# Reading a minibinder's interface with a DUF397 protein

The surface this binder covers is made of helical stretches and their adjoining loops, with a mix of hydrophobic and charged side chains. It belongs to a DUF397 domain-containing protein from Pseudonocardiaceae, and the binder is a helical minibinder of 68 residues.

Target sequence: MKTAASSPKPTTGWFKSSFSNPSQACVEIRFEDGLVQVRDSKDRGEGPVIDVPGREWQTVLAEVAGLVPGGTNRAIRIVLHADGGAEFQPLPARSLALSYTAAEWDAFVAGVRAGEFDLPHSARPAA

Starting binder: QYYFLAERDRRLQEIFLELYRRVSDEFRNDFLRLYLQAVRAARKLPSEEMEEYFRERKRQFEEFVRNQ

Folding the sequences together gives this model.
């Protein structure tokens, strides 16, 4: 059971869309050995963290980009608000939510569309 | 003719969604990966290449579904 993954390039820190204002709160993502972690940078990242299985992450990205119907991914419920903001809620339990303003969400969607949040290529098996 | 980014997305989505319903659970994440790559690559092409691009992507997606 030696399954230690090693990454030659650091993608392990928290990062955000290049479309985000540097001084504003935002969606932050961290890749963590088989998981993708999502948080809100508000309060210096001390809020809750949602873990998304890596195998679901491509579906989450497609859903965020509007390329598959809402509810297609099995890891996270994405709630779009009339004002342009959004919430992430982990599935299956609605135990917490990450809330984002319209500006934060728009920047995240732009980053997703630009490919900025794709899983590292070496972590994706062909089959 | 000129293809706005929204039209490129729409055309690829039309191709994708019909075929997606025939992809087994085992291969759906791989098909989604293929689809996202296709959407992003489409955004970088000149408009005059887009009709051939759509035909090629449809053939590619059909091949994936056939060989899954």
């Amino acid at each position: 059971m030696k399954t230690a993954a090693s990454s030659p390039k650091p993608t392990t820190g928290w990062f955000k869309s290049s479309f985000s204002n540097p001084s504003q709160a935002c969606v932050e993502i961290r890749f963590e050995d088989g998981l993708v972690q999502v948080r809100d940078s508000k309060d210096r990242g001390e809020g809750p963290v949602i873990d998304v299985p890596g195998r679901e992450w491509q579906t989450v990205l497609a859903e965020v980009a509007g390329l598959v119907p809402g509810g297609t991914n099995r890891a996270i419920r994405i709630v779009l608000h009339a004002d342009g903001g959004a919430e992430f809620q982990p599935l299956p339990a609605r135990s917490l939510a990450l809330s984002y303003t319209a500006a934060e969400w728009d920047a995240f969607v732009a980053g997703v569309r630009a490919g900025e949040f794709d899983l590292p290529h070496s972590a994706r098996p062909a089959a | 003719q000129y293809y706005f980014l929204a039209e490129r997305d729409r055309r690829l989505q039309e191709i994708f969604l019909e075929l997606y319903r025939r992809v087994s659970d085992e291969f759906r994440n791989d098909f989604l990966r293929l689809y996202l790559q296709a959407v992003r690559a489409a955004r970088k092409l000149p408009s005059e290449e887009m009709e051939e691009y759509f035909r090629e992507r449809k053939r590619q997606f059909e091949e994936f579904v056939r060989n899954q």

Every structure and outcome here is computed, so none reflects a measured affinity. Each candidate makes one change to the incumbent, the best binder so far, and is compared with it.

## Candidate 1

With p.Ala41Glu, does the modelled binder become less sticky toward the target?

Prediction: Yes, less sticky. Binder Ala41 sits in helix 2 and has no steady contact with the target, yet with glutamate there the binder cannot be placed reliably. The contacts do not explain the loss. Alanine stays.

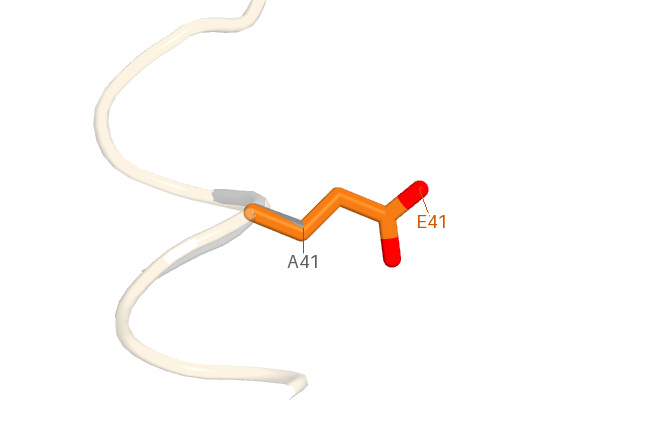
In close-ups the old side chain is gray, the new one orange and target residues blue, though none is near enough to draw for p.Ala41Glu, overlaid here on the earlier pose. Throughout, dashed lines are the polar contacts of just the one model drawn; a bond that most other predictions lack is treated as absent in the text.

## Candidate 2

Is predicted binding lower or higher after p.Arg40His?

Prediction: Lower. Binder Arg40, in helix 2, forms a salt bridge with target Asp118 and hydrogen-bonds to the backbone of target Val112. Histidine leaves the binding arrangement uncertain, probably because it is too short and too weakly charged to do the same work. Arginine is kept.

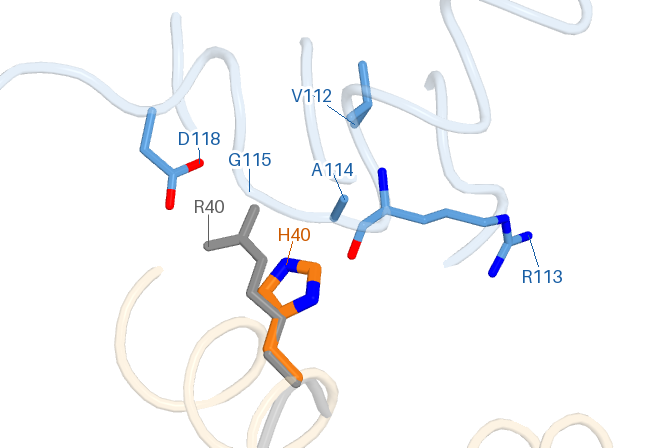
The change p.Arg40His, overlaid on the earlier pose, with target Val112, Arg113 and Asp118.

## Candidate 3

Would you expect p.Asp30Trp to help this binder engage the target?

Prediction: No, it should hinder engagement. Binder Asp30, in helix 2, makes no lasting target contact, and the tryptophan variant has no dependable position on the target. A large aromatic group replaces a small charged one, but no particular contact accounts for the result. The incumbent stands.

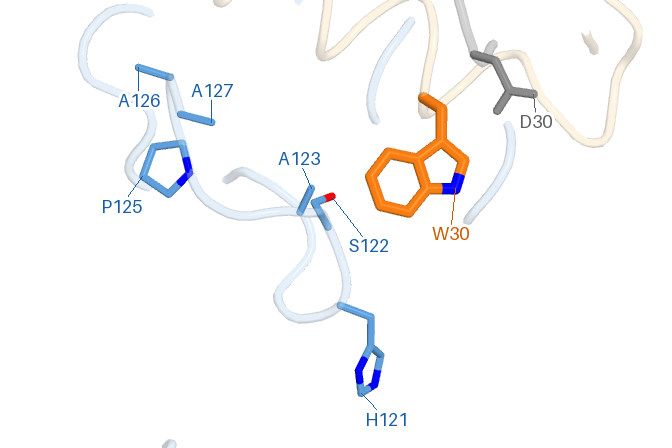
The change p.Asp30Trp, with target residues including His121, Ser122 and Pro125.

## Candidate 4

Does p.Phe4Thr weaken the computed interaction between binder and target?

Prediction: No, the interaction tightens greatly. Position 4 lies in a loop near the binder's N-terminus, where neither phenylalanine nor threonine steadily touches the target, so its contacts cannot explain the gain. A smaller, polar residue may suit the binder's own structure better, though that is conjecture. This candidate becomes the incumbent.

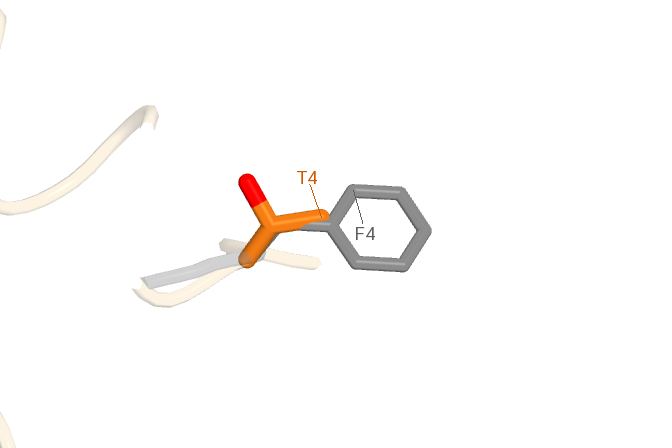
The change p.Phe4Thr, with the old binder overlaid on the new pose and no target residue near enough to draw.

## Candidate 5

Would the p.Arg40Asn variant be predicted to bind more strongly or more weakly?

Prediction: Far more weakly, it seems. The incumbent's Arg40 hydrogen-bonds to the backbone of target Val112 and Arg113 while pairing with target Asp118. With asparagine, no trustworthy complex emerges. An amide can donate hydrogen bonds, but this site probably also needs arginine's reach and charge. Arg40 remains.

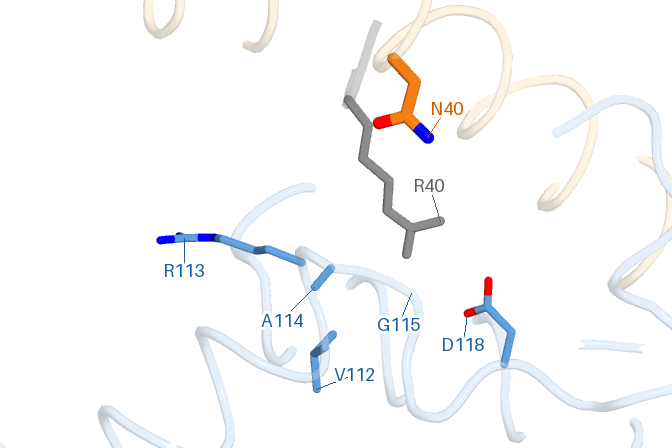
The change p.Arg40Asn beside target Val112, Arg113 and Asp118.

## Candidate 6

Does p.Asn29Ser make the modelled binder less sticky?

Prediction: Yes, much less sticky. Binder Asn29, in helix 2, hydrogen-bonds to the backbone of target Gly54 and Gln58 and rests against target Arg55 and Gln58. Serine only grazes those residues. It is polar too, but apparently too short to make the same bonds, and the change is dropped.

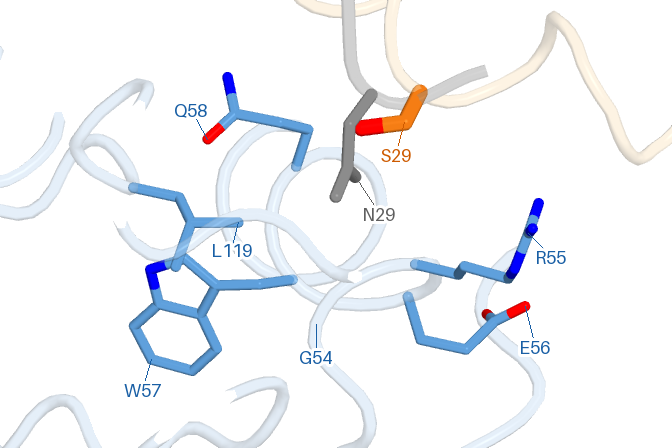
The change p.Asn29Ser beside target Gly54, Arg55 and Gln58.

## Candidate 7

After p.Arg40Leu, is computed binding lower or higher?

Prediction: Far lower. Leucine suits a helix, but its hydrocarbon side chain can neither pair with target Asp118 nor hydrogen-bond to the backbone of target Val112 and Arg113. The binder's placement becomes doubtful, which suggests that the polar tip of binder Arg40 helps anchor it. The incumbent is unchanged.

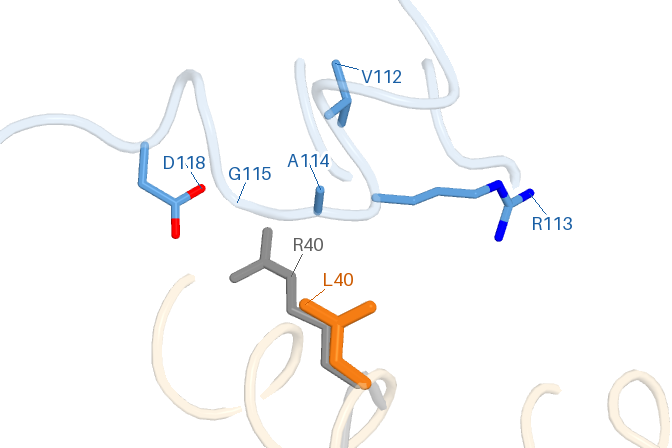
The change p.Arg40Leu, overlaid on the earlier pose, with target Val112, Arg113 and Asp118.

## Candidate 8

Would you expect p.Tyr35Asn to help the binder engage?

Prediction: No, it should hinder engagement severely. Binder Tyr35, in helix 2, lies against target Leu67 and hydrogen-bonds to its backbone. The asparagine variant has no reliable docking arrangement. A short amide probably cannot replace a ring that supplies both packing surface and a far-reaching hydroxyl. Tyrosine stays.

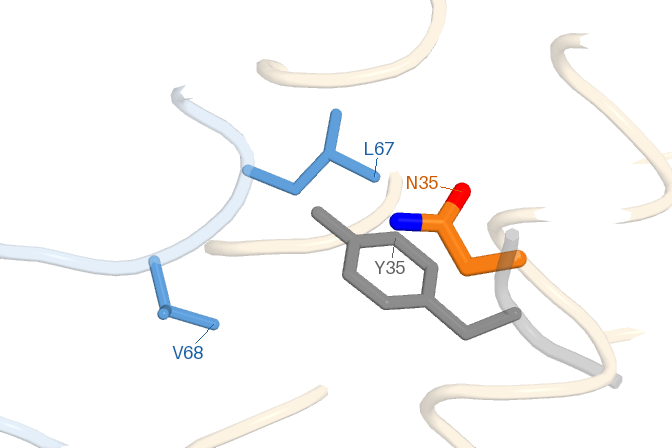
The change p.Tyr35Asn with target Leu67 and Val68.

## Candidate 9

Does p.Asn29Leu weaken the modelled interaction?

Prediction: Yes, it weakens it greatly. Leucine roughly resembles asparagine in shape, but its side chain cannot hydrogen-bond to the backbone of target Gly54 and Gln58. Where this variant sits on the target is unclear. Taken with serine, it suggests that binder position 29 needs both polarity and a suitable length. Asn29 is kept.

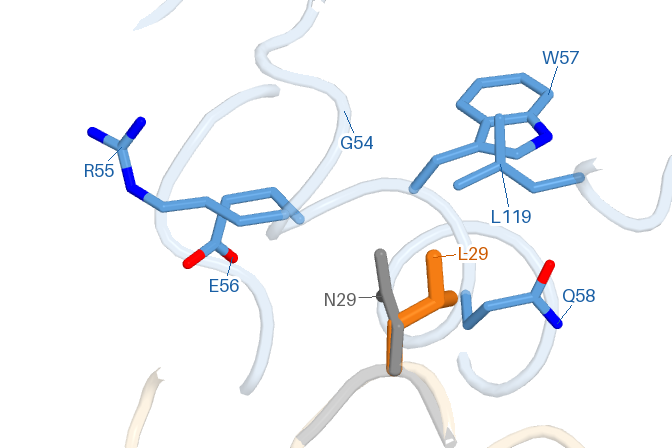
The change p.Asn29Leu, overlaid on the earlier pose, with target Gly54, Arg55 and Gln58.

## Candidate 10

Would p.Asn29Gln give a stronger or a weaker predicted binder?

Prediction: Weaker, it seems. Glutamine hydrogen-bonds to target Thr59 and to the backbone of target Arg55, Trp57 and Gln58, and it leans on target Arg55, Glu56 and Gln58. Asparagine's bond to target Gly54, however, is gone. The longer side chain may put the amide in a less favorable place, so a busier interface need not be a better one. The incumbent holds.

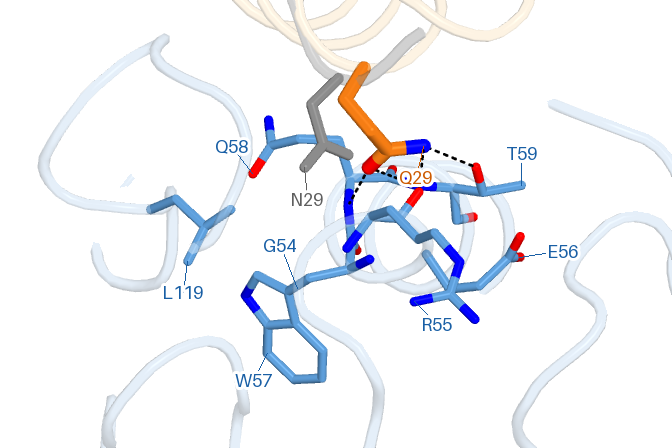
The change p.Asn29Gln beside the target stretch from Gly54 to Thr59.

## Candidate 11

With p.Gln13Phe, is the binder expected to become less sticky?

Prediction: Yes, less sticky. Binder Gln13, in helix 1, hydrogen-bonds to the backbone of target Leu67. Phenylalanine gives that up and settles against target Val68 and Pro69. The new hydrophobic contact apparently does not repay the lost bond, and glutamine stays.

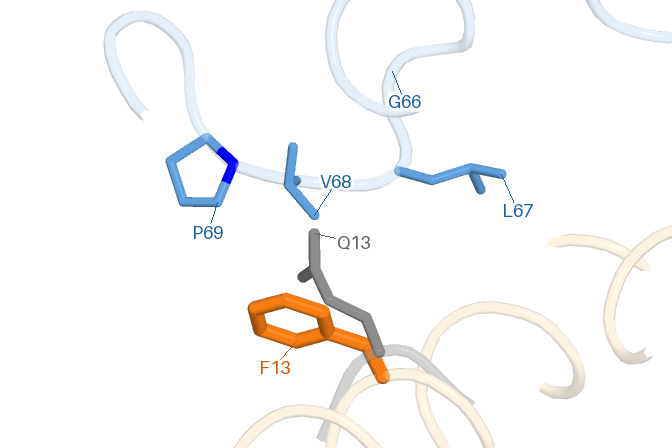
The change p.Gln13Phe with target Gly66, Leu67, Val68 and Pro69.

## Candidate 12

Is predicted binding lower or higher with p.Val39Tyr?

Prediction: Much lower. Binder Val39, in helix 2, touches target Leu67. Tyrosine keeps that contact and adds packing and a hydrogen bond with target Arg113. Elsewhere, binder Asp9 loses its packing against target Leu67, and binder Leu36 parts from target Ala62. Binder Arg43 also leaves the like-charged target Arg113, which ought to help, but the bulky ring probably disturbs the surrounding fit too much. Valine is retained.

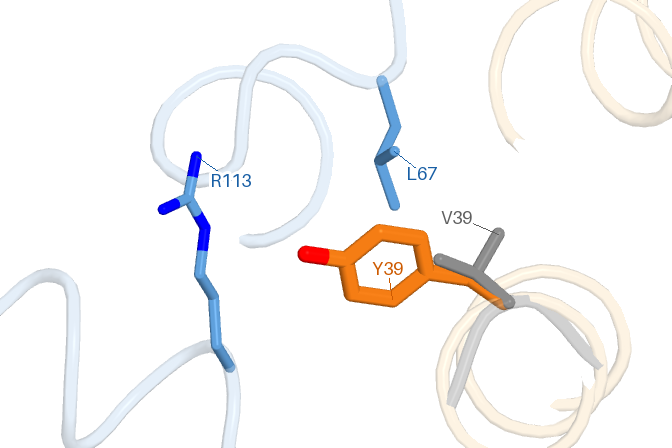
The change p.Val39Tyr with target Leu67 and Arg113.

## Candidate 13

Should p.Tyr35Met be expected to help engagement?

Prediction: No, it should hinder it. Methionine still lies against target Leu67 but lacks tyrosine's bond to that backbone, and the binder shifts. Binder Gln13 moves its backbone bond from target Leu67 to Gly66, while binder Asp9 and Phe16 lose their packing against target Leu67 and Val68, respectively. Binder Asn29 gains a bond to the backbone of target Arg55, but binder Arg33 approaches the like-charged target Arg124. Hydrophobic contact alone seems insufficient to hold the original alignment. Tyr35 stays.

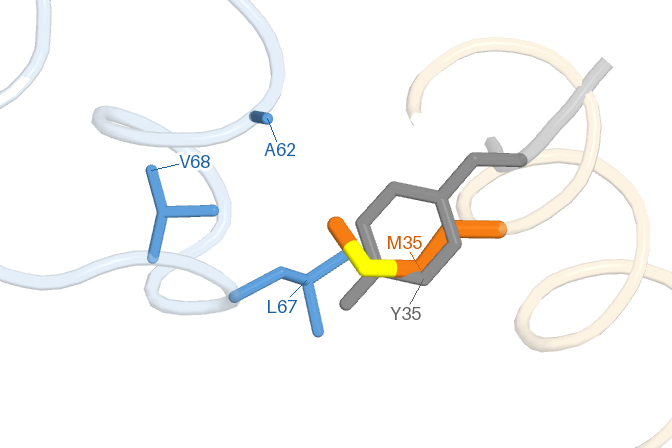
The change p.Tyr35Met with target Ala62, Leu67 and Val68.

## Candidate 14

Does p.Tyr20Leu weaken the predicted interaction?

Prediction: No, the interaction tightens. Binder Tyr20, in helix 1, rests on target Thr72, whereas leucine has no persistent target contact. That alone does not explain an improvement. Leucine may favor the helix or leave more room beside the target loop. The new incumbent carries Leu20 along with Thr4.

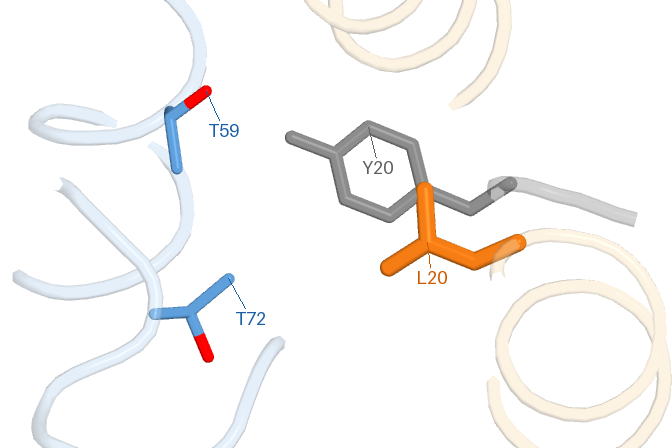
The change p.Tyr20Leu with target Thr59 and Thr72.

## Candidate 15

Would the p.Leu17Phe variant be modelled as a stronger or a weaker binder?

Prediction: Far weaker, it seems. Binder Leu17, in helix 1, sits against target Pro69. Phenylalanine reaches target Val68 as well, but the salt bridge from binder Asp9 to target Arg113 disappears. The larger ring may nudge helix 1 enough to break a charge pair about two turns away. Leucine remains.

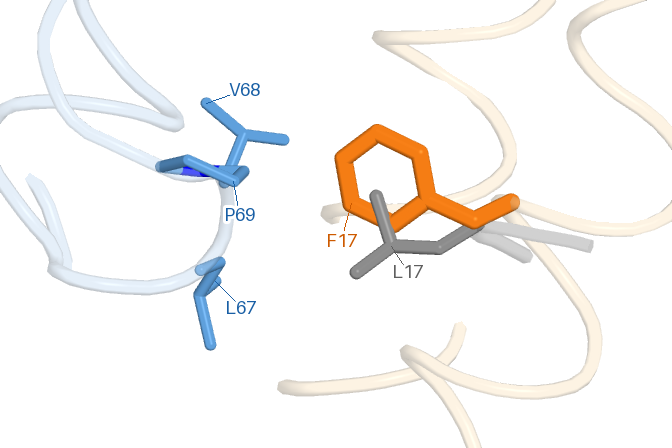
The change p.Leu17Phe with target Leu67, Val68 and Pro69.

## Candidate 16

Does the modelled binder become less sticky with p.Tyr35Gln?

Prediction: Yes, far less sticky. Glutamine both touches target Leu67 and bonds to its backbone, as tyrosine does, so the visible differences lie elsewhere. Binder Leu17 gains contact with target Val68 as binder Phe16 loses it, binder Leu36 trades target Ala62 for Leu67, and binder Arg40 loses its bond to the backbone of target Val112. With asparagine and methionine also falling short, tyrosine's rigid ring plausibly sets the spacing for its neighbors. The change is discarded.

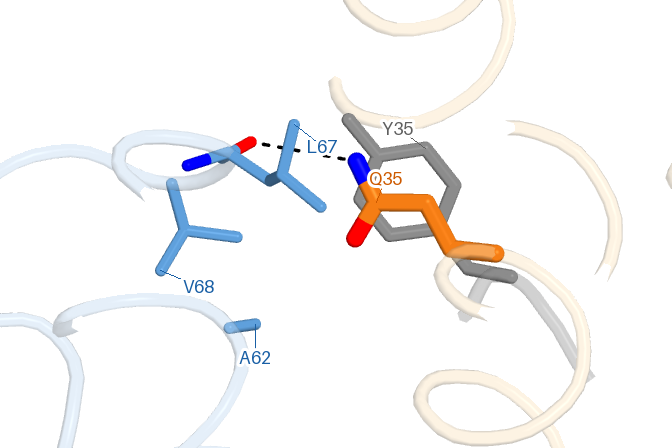
The change p.Tyr35Gln with target Ala62, Leu67 and Val68.

## Candidate 17

Is computed binding lower or higher after p.Arg40Lys?

Prediction: Far lower. The incumbent's Arg40 pairs with target Asp118, bonds to the backbone of target Val112 and Arg113, and lies against target Gly115. Lysine preserves the charge, yet yields no convincing placement. The site therefore seems to need arginine's flat guanidinium group, which can donate hydrogen bonds across a wider span. Arginine stays.

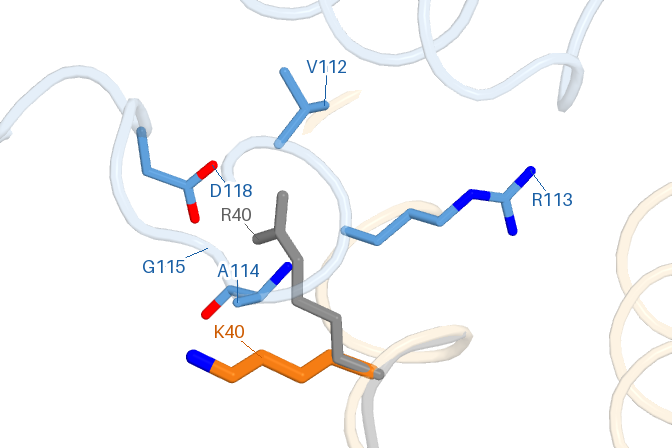
The change p.Arg40Lys, overlaid on the earlier pose, with target Val112, Arg113, Gly115 and Asp118.

## Candidate 18

Would you expect p.Arg43Glu to help this binder engage the target?

Prediction: Yes, it should help. Binder Arg43, in helix 2, holds a positive charge near target Arg113, and glutamate forms a salt bridge there instead. Binder Arg28 also gains a hydrogen bond to the backbone of target Thr72. Turning repulsion into attraction is the likeliest reason for the gain, and this candidate becomes the incumbent.

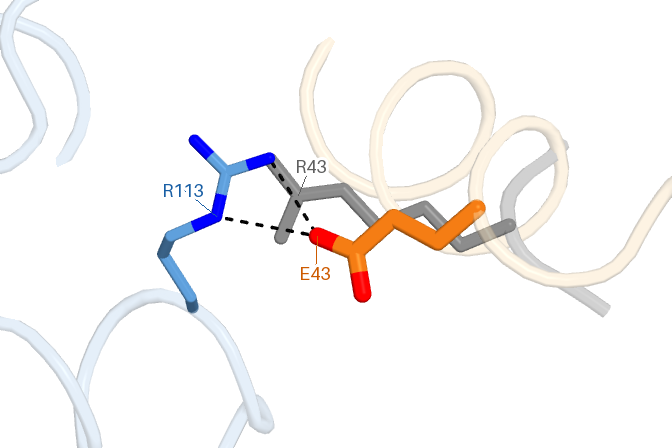
The change p.Arg43Glu with target Arg113.

## What this target wants from a binder

The best design overall is p.Phe4Thr + p.Tyr20Leu + p.Arg43Glu. It is predicted to bind far better than the start, and its interface is modelled with confidence.

Final binder: QYYTLAERDRRLQEIFLELLRRVSDEFRNDFLRLYLQAVRAAEKLPSEEMEEYFRERKRQFEEFVRNQ

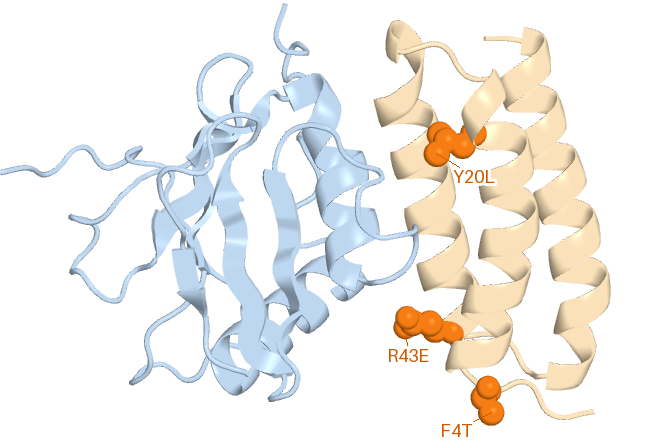
The whole final complex, with the target pale blue, the binder pale orange and side chains that differ from the start as orange spheres.

The predictions favor an interface carried mainly by binder helix 2. Position 40 calls for arginine, linking target Asp118 with the backbone of target Val112 and Arg113. Position 35 calls for tyrosine against target Leu67, and position 29 for asparagine's short amide at the backbone of target Gly54 and Gln58. Target Arg113 is best met by acidic side chains, here binder Asp9 and Glu43.

Along the target loop from Leu67 to Pro69, the predictions favor binder Gln13 for its backbone bond and the aliphatic Leu17 and Val39 for packing. Threonine at binder position 4 and leucine at 20 are also preferred, though neither steadily touches the target.

They disfavor the aromatic replacements tried at binder positions 13, 17 and 39, a positive charge facing target Arg113, and even conservative swaps at binder positions 29 and 40. Positions without target contacts also deserve care, since glutamate at binder position 41 and tryptophan at 30 both lower predicted binding.